The surface we're looking at belongs to lipoprotein signal peptidase from Mediterraneibacter. It is mostly loops, with a short strand among them and a little helix at the edges, and it mixes charged side chains with nonpolar ones.

Here is the target sequence, which may be just one domain: MKKNKFYPLAGTAVFLLDQWIKDYVEKNLKMGEKRKLAEKLELRRVHNPGICLGVFANKPEKVKKLTEVGTGIVTVTQMLTLLGNNHVLKKAGITLAAAGAWSNLADRYHKEKVVDYIGIKTEKKKLEQVTYNLGDFAIGAGGVLWVLGSMFKKGKEL

And here is the starting binder, a nanobody of 125 residues: QVQLVETGGGLVQAGGSLRLSCAASGRTFNLFLMAWFRQAPGTEREFVALIEYYGDTAYADSVKGRFVISRDNDKNMAYLQMNSLKSEDTAIYYCGAQRYYKYYYDNYEDMIDYWGQGTQVTVSS

The two are predicted to dock like this:
Amino acid sequence: MKKNKFYPLAGTAVFLLDQWIKDYVEKNLKMGEKRKLAEKLELRRVHNPGICLGVFANKPEKVKKLTEVGTGIVTVTQMLTLLGNNHVLKKAGITLAAAGAWSNLADRYHKEKVVDYIGIKTEKKKLEQVTYNLGDFAIGAGGVLWVLGSMFKKGKEL
Amino acid sequence: QVQLVETGGGLVQAGGSLRLSCAASGRTFNLFLMAWFRQAPGTEREFVALIEYYGDTAYADSVKGRFVISRDNDKNMAYLQMNSLKSEDTAIYYCGAQRYYKYYYDNYEDMIDYWGQGTQVTVSS
Repeated sequence: MKKNKFYPLAGTAVFLLDQWIKDYVEKNLKMGEKRKLAEKLELRRVHNPGICLGVFANKPEKVKKLTEVGTGIVTVTQMLTLLGNNHVLKKAGITLAAAGAWSNLADRYHKEKVVDYIGIKTEKKKLEQVTYNLGDFAIGAGGVLWVLGSMFKKGKEL
Repeated sequence: QVQLVETGGGLVQAGGSLRLSCAASGRTFNLFLMAWFRQAPGTEREFVALIEYYGDTAYADSVKGRFVISRDNDKNMAYLQMNSLKSEDTAIYYCGAQRYYKYYYDNYEDMIDYWGQGTQVTVSS
């Protein structure tokens, strides 16, 4: 059906947008620089060489392998979900998650670290110090949508 | 939990070279960034150079082309090769390190979690 073709195209667009923003930040901001986008939103240039909170930052091959395996699992899950009889939320969710996963994997192959560029200003210092990218949000939101979509049976909406 | 020790400082004639070393010991897991700063008498500490774990570097404009930062990740060492030294390079040079993934801050100095005690570099005319 035409709709199943739409999911890979949308996923590709998310991947390309995230990669484009990462490339822009790498070329136009100095290391550690910030630029104001809105009252509580900043564009930053931050490198994440590890996984969560820099875990394994000094073990690049382990981080790359873990990211590879995770992206592989999400990609296979995407293929099975798109080929199967599944709710649109499940299809959209896994497509979004796969797009974010591939974007971060591409960074690990080409740069050996993930580029993060979205910062949120807040009074909570630990939260303010964390920086994100669209790929991170795509993985998180995609995961939530995938779980929610798994609660519905195909062909009978709640 | 991380101790930084600078070595290699000393007296050198203008136009000469020195190589500073910074040894990190203790809990050195995830030292993503190592950096050099300097402070001349009567001035604020200023950024000199930094290097990320994977080799990306940045330099202050005043030292670009003359200084080269490098690191040995297996030995937890950072090096600053200072060439074509000038009298205005006279300062106490401090090694700094950031434990893991850089948080955004207003200036390079605020990114540093651990500081060394400094080593004197004196350039005579």

All the structures and binding effects you'll hear about were predicted by computer, and none was measured at the bench. Numbering is sequential along each chain, with no antibody scheme. Each mutant was built on the best design so far, which I'll call the parent, and the starting nanobody had no reliable placement on the target.

We began with T57S in CDR2, and the predicted verdict on binding was steady. Threonine to serine removes just a methyl group. Neither version settled on the target, so there were no contacts to interpret, and T57 stayed.

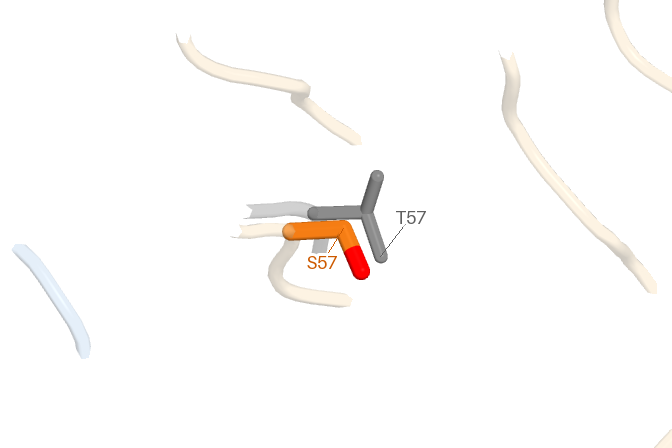
T57S, with no target residue near enough to draw; in the close-ups, old side chains are gray, new ones orange and target residues blue. Dashes in these pictures mark polar contacts in a single prediction; a bond that most other predictions lack is treated as absent in the text.

Incorporating F32R, in CDR1, was predicted to reduce affinity. An aromatic ring gave way to a flexible positive charge, but with both poses uncertain, the contacts couldn't say why that hurt. It was dropped.

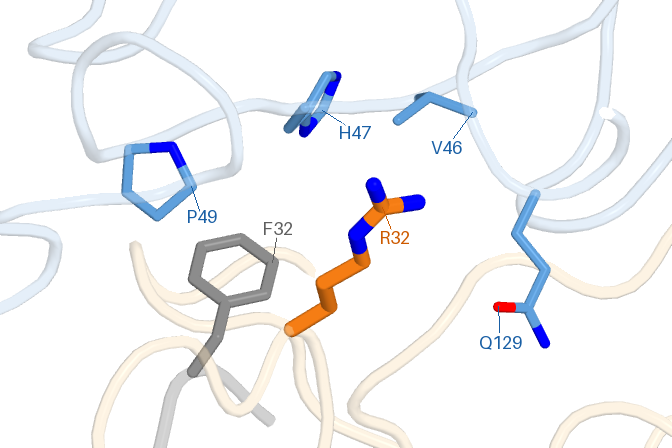
F32R with target V46, H47, P49 and Q129.

According to the structural model, Y101E and Y108L, together in CDR3, increased binding. Now there was a credible pose. The new leucine lay against target M31, a natural nonpolar pairing, while the glutamate found no consistent partner. That makes the leucine a tempting explanation, but neither mutation was tested alone. This mutant became the parent.

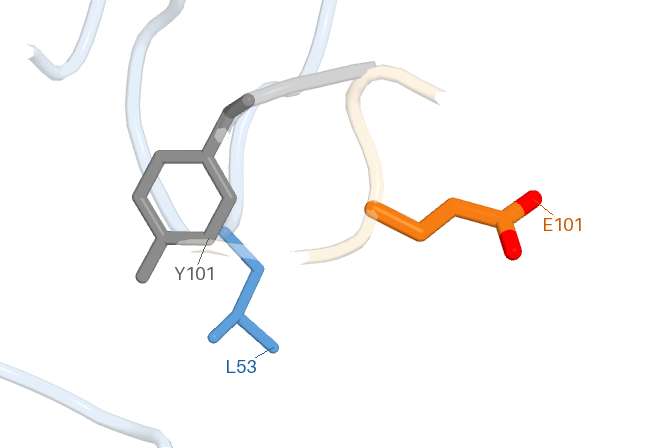
Y101E with target L53, the old binder superimposed on the new pose.

For D56F in CDR2, the predicted verdict was improved binding. The aspartate had formed a salt bridge with target K113, but it also sat near the like charge of target E26. Phenylalanine gave up the bridge and rested against target M31, R45 and H47. Presumably, relieving the repulsion and covering those side chains with a ring outweighed the lost ion pair. F56 was carried forward.

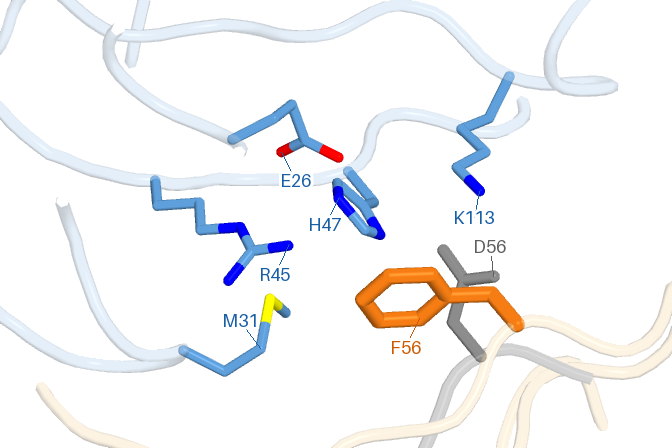
D56F with target E26, M31, R45, H47 and K113.

Adding A58Q in CDR2 and D106E in CDR3 was expected to boost affinity. Alanine had touched only target M31; glutamine also reached target K30 and hydrogen-bonded to the M31 backbone. At binder position 106, a backbone hydrogen bond to target K34 and contact with target Q129 gave way to packing and a salt bridge with K34.

The pose shifted too. Binder Y100 left target P49 and P60, binder Y103 moved from target N48 to Q129 and V130, and binder Y104 gained a backbone-to-backbone hydrogen bond with Q129. Longer side chains may have helped, though we can't divide the credit. Both were kept.

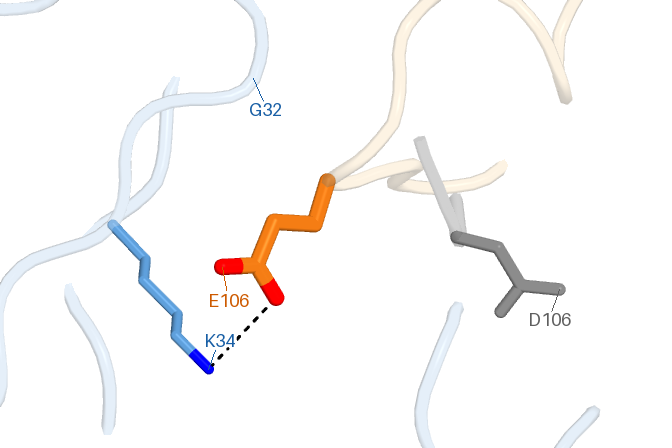
D106E with target G32 and K34, the old binder superimposed on the new pose.

In the model, Y54R in CDR2 with L108V in CDR3 decreased binding sharply. The tyrosine had rested on target P60 and E112, the leucine on target M31, and without them the pose became unreliable. You might expect arginine to suit that glutamate, but losing the ring, shortening the leucine, or both could have cost more. The parent stood.

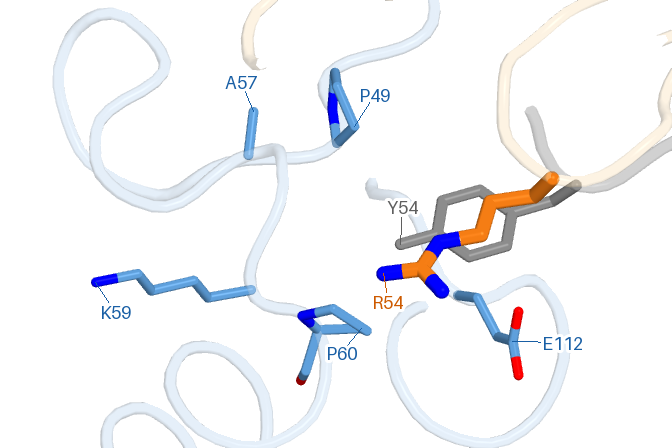
Y54R with target P49, A57, K59, P60 and E112.

The predicted verdict on N30T, in CDR1, was little change. Asparagine had packed against target N58, which threonine only grazed. Elsewhere, binder L50 picked up target M31, while binder Y104 lost its packing on target Q129. The N58 contact seemed to matter little, and the mutation wasn't retained.

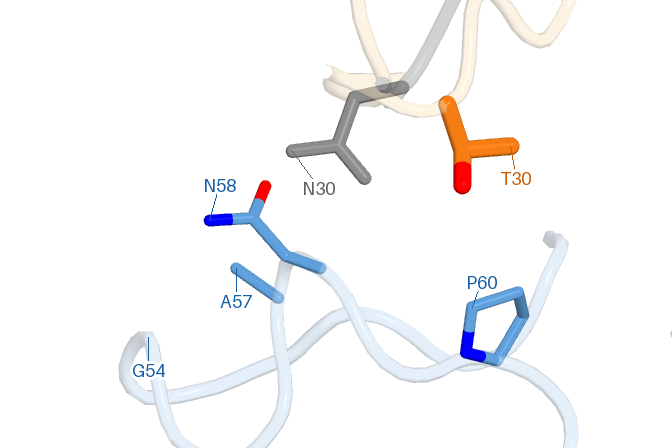
N30T with target G54, A57, N58 and P60.

Bringing Y103L and Y105S into CDR3 was predicted to leave affinity about the same. Leucine kept the tyrosine's contact with target Q129 but missed V130. Binder Y105 had only brushed target G32 and Q129, and serine still brushed G32. Binder N30 also came off target N58. Apparently neither ring was essential, but the parent remained.

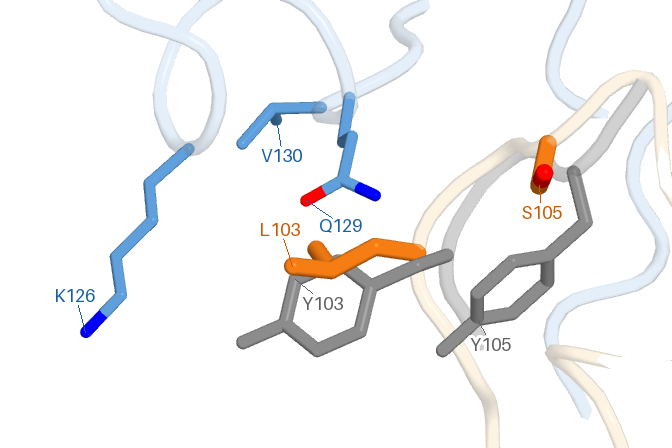
Y103L and Y105S with target K126, Q129 and V130.

According to the model, F32P in CDR1, combined with E101P, K102G and Y105H in CDR3, increased binding. Binder position 101, previously without a stable partner, now set a proline against target P49 and A57. Meanwhile, binder position 32 went from packing on target H47 and P49 to skimming P49, and position 102 from packing on target N48 to lightly touching V46, H47 and N48. The histidine kept the tyrosine's faint contacts. Binder L50 gained target M31, and binder Y103 lost target V130.

Proline restricts a backbone and glycine frees it, so perhaps the loops fitted better, though no single mutation can claim the gain. All four went into the parent.

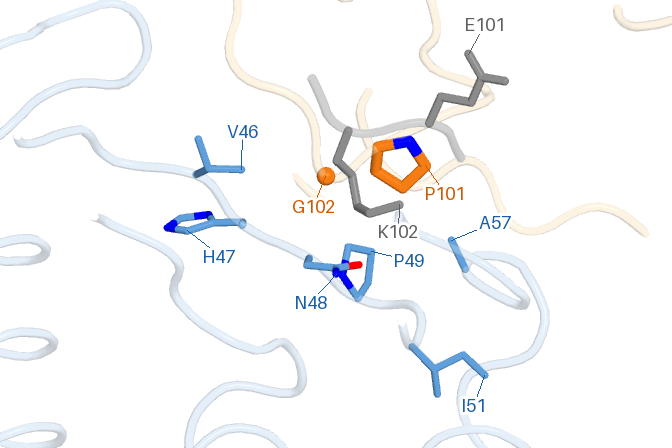
K102G and E101P with target V46, H47, N48, P49, I51 and A57.

For E52S in CDR2 with P101Y in CDR3, the computed verdict was much worse binding. The glutamate had packed on and hydrogen-bonded to target H47, and formed a salt bridge with target K113. Serine, short and neutral, kept none of that. The tyrosine retained target P49 but traded A57 for N48, and binder Y103 regained target V130. The lost glutamate is a plausible cause, although the proline went with it. Neither mutation was kept.

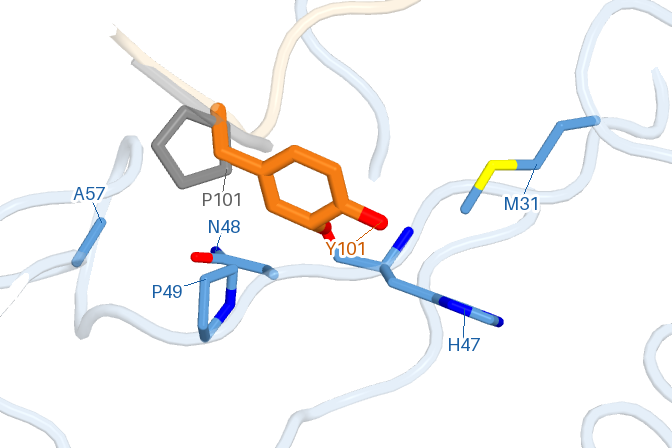
P101Y with target M31, H47, N48, P49 and A57.

Incorporating L33F, Y54S, G102N and Y103D, across all three CDRs, was predicted to cut affinity heavily. The model could no longer place the binder with confidence. Two residues that had lightly touched the target grew larger, L33 beside target M31 and G102 beside the target strand. Two tyrosines lost their rings, Y54 on target E112 and Y103 on target Q129. Crowding or lost packing could each explain it, and the set was discarded.

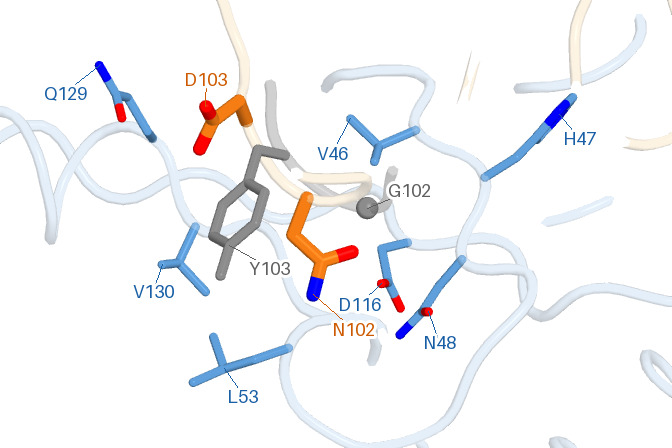
G102N and Y103D with target V46, H47, N48, L53, D116, Q129 and V130.

In the structural model, Q58D in CDR2 with Y103G in CDR3 decreased binding. Aspartate still touched target M31, but lost the backbone hydrogen bond and the contact with target K30, despite that lysine's opposite charge. Glycine merely grazed target V46 and Q129, and binder L50 slipped off M31. Both replacements may simply have been too short. The parent stayed.

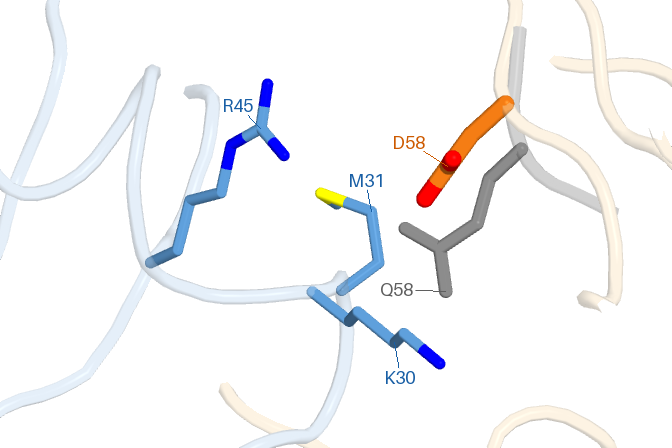
Q58D with target K30, M31 and R45.

On Y104R, alone in CDR3, the predicted verdict was far weaker binding. This tyrosine had nestled against target G32, R44, V46 and Q129, hydrogen-bonding to the G32 backbone and pairing its own backbone with that of Q129. With arginine, no dependable pose remained. The site probably favored the ring, and a positive charge near target R44 may have added repulsion. Y104 stayed.

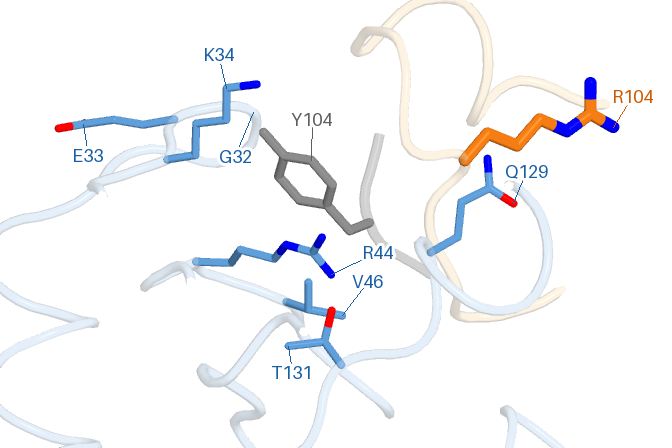
Y104R superimposed on the parent's pose, with target G32, E33, K34, R44, V46, Q129 and T131.

Combining E52S with Y104W was expected to reduce affinity greatly. Again the pose became uncertain. Serine removed the charge that had engaged target H47 and K113, while tryptophan was bulkier than tyrosine and lacked its hydroxyl. Since E52S had already appeared in a much poorer mutant, we can't conclude that tryptophan alone was harmful. Both were set aside.

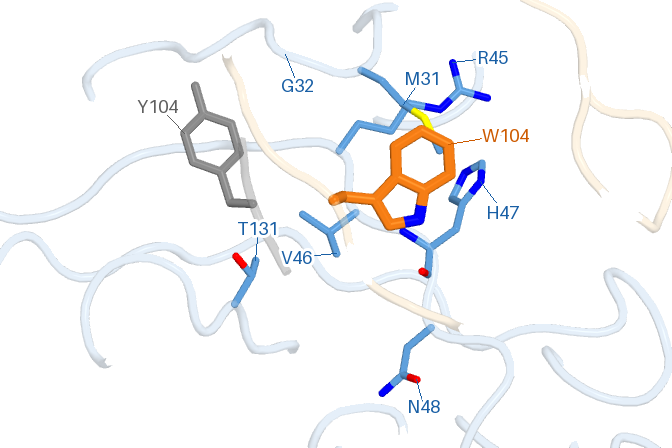
Y104W superimposed on the parent's pose, with target M31, G32, R45, V46, H47, N48 and T131.

According to the model, F29V in CDR1 left binding essentially unaffected. Both side chains only skimmed target N58, so the ring apparently contributed little there. The parent was retained.

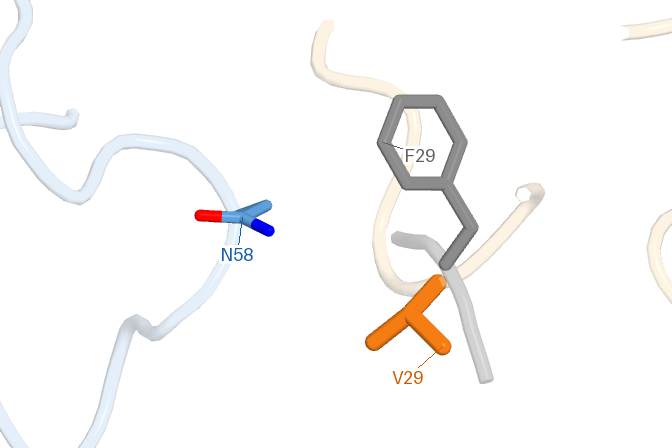
F29V with target N58.

The best design, then, carried F32P, D56F, A58Q, Y101P, K102G, Y105H, D106E and Y108L. It had a confidently modelled interface and was predicted to bind far better than the start.

Here is its sequence: QVQLVETGGGLVQAGGSLRLSCAASGRTFNLPLMAWFRQAPGTEREFVALIEYYGFTQYADSVKGRFVISRDNDKNMAYLQMNSLKSEDTAIYYCGAQRYPGYYHENLEDMIDYWGQGTQVTVSS

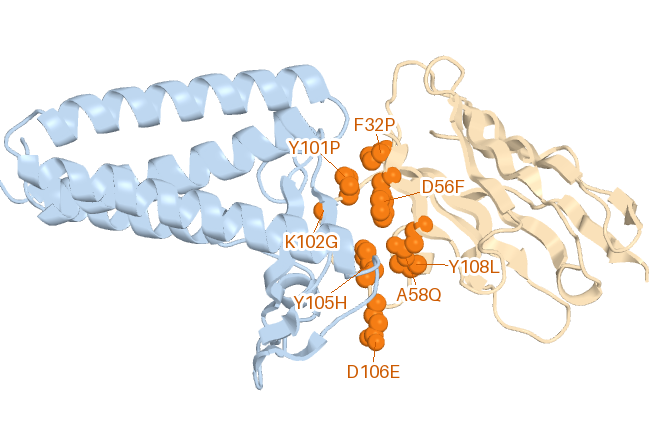
The final complex, with the target pale blue, the binder pale orange and side chains that differ from the start as orange spheres.

So what did this target want? The predictions favored nonpolar cover for target M31, from binder L50, F56 and L108, with a glutamine at 58 reaching its backbone. They favored acidic partners for the target's lysines: binder E52 for K113, E106 for K34 and framework D61 for K30. Binder Y104 anchored CDR3 through packing and hydrogen bonds, while binder P101 met target P49 and A57, and binder Y54 rested on target E112. Binder position 103 accepted tyrosine or leucine against target Q129, and positions 29, 30 and 105 tolerated the substitutions tried.

The clearest things to avoid, by these predictions, were arginine at binder position 104 and aspartate at 56, near target E26. Shortening binder E52, Q58 or L108, replacing Y54, or putting glycine or aspartate at 103 also looked risky, though those warnings came only from combined mutations.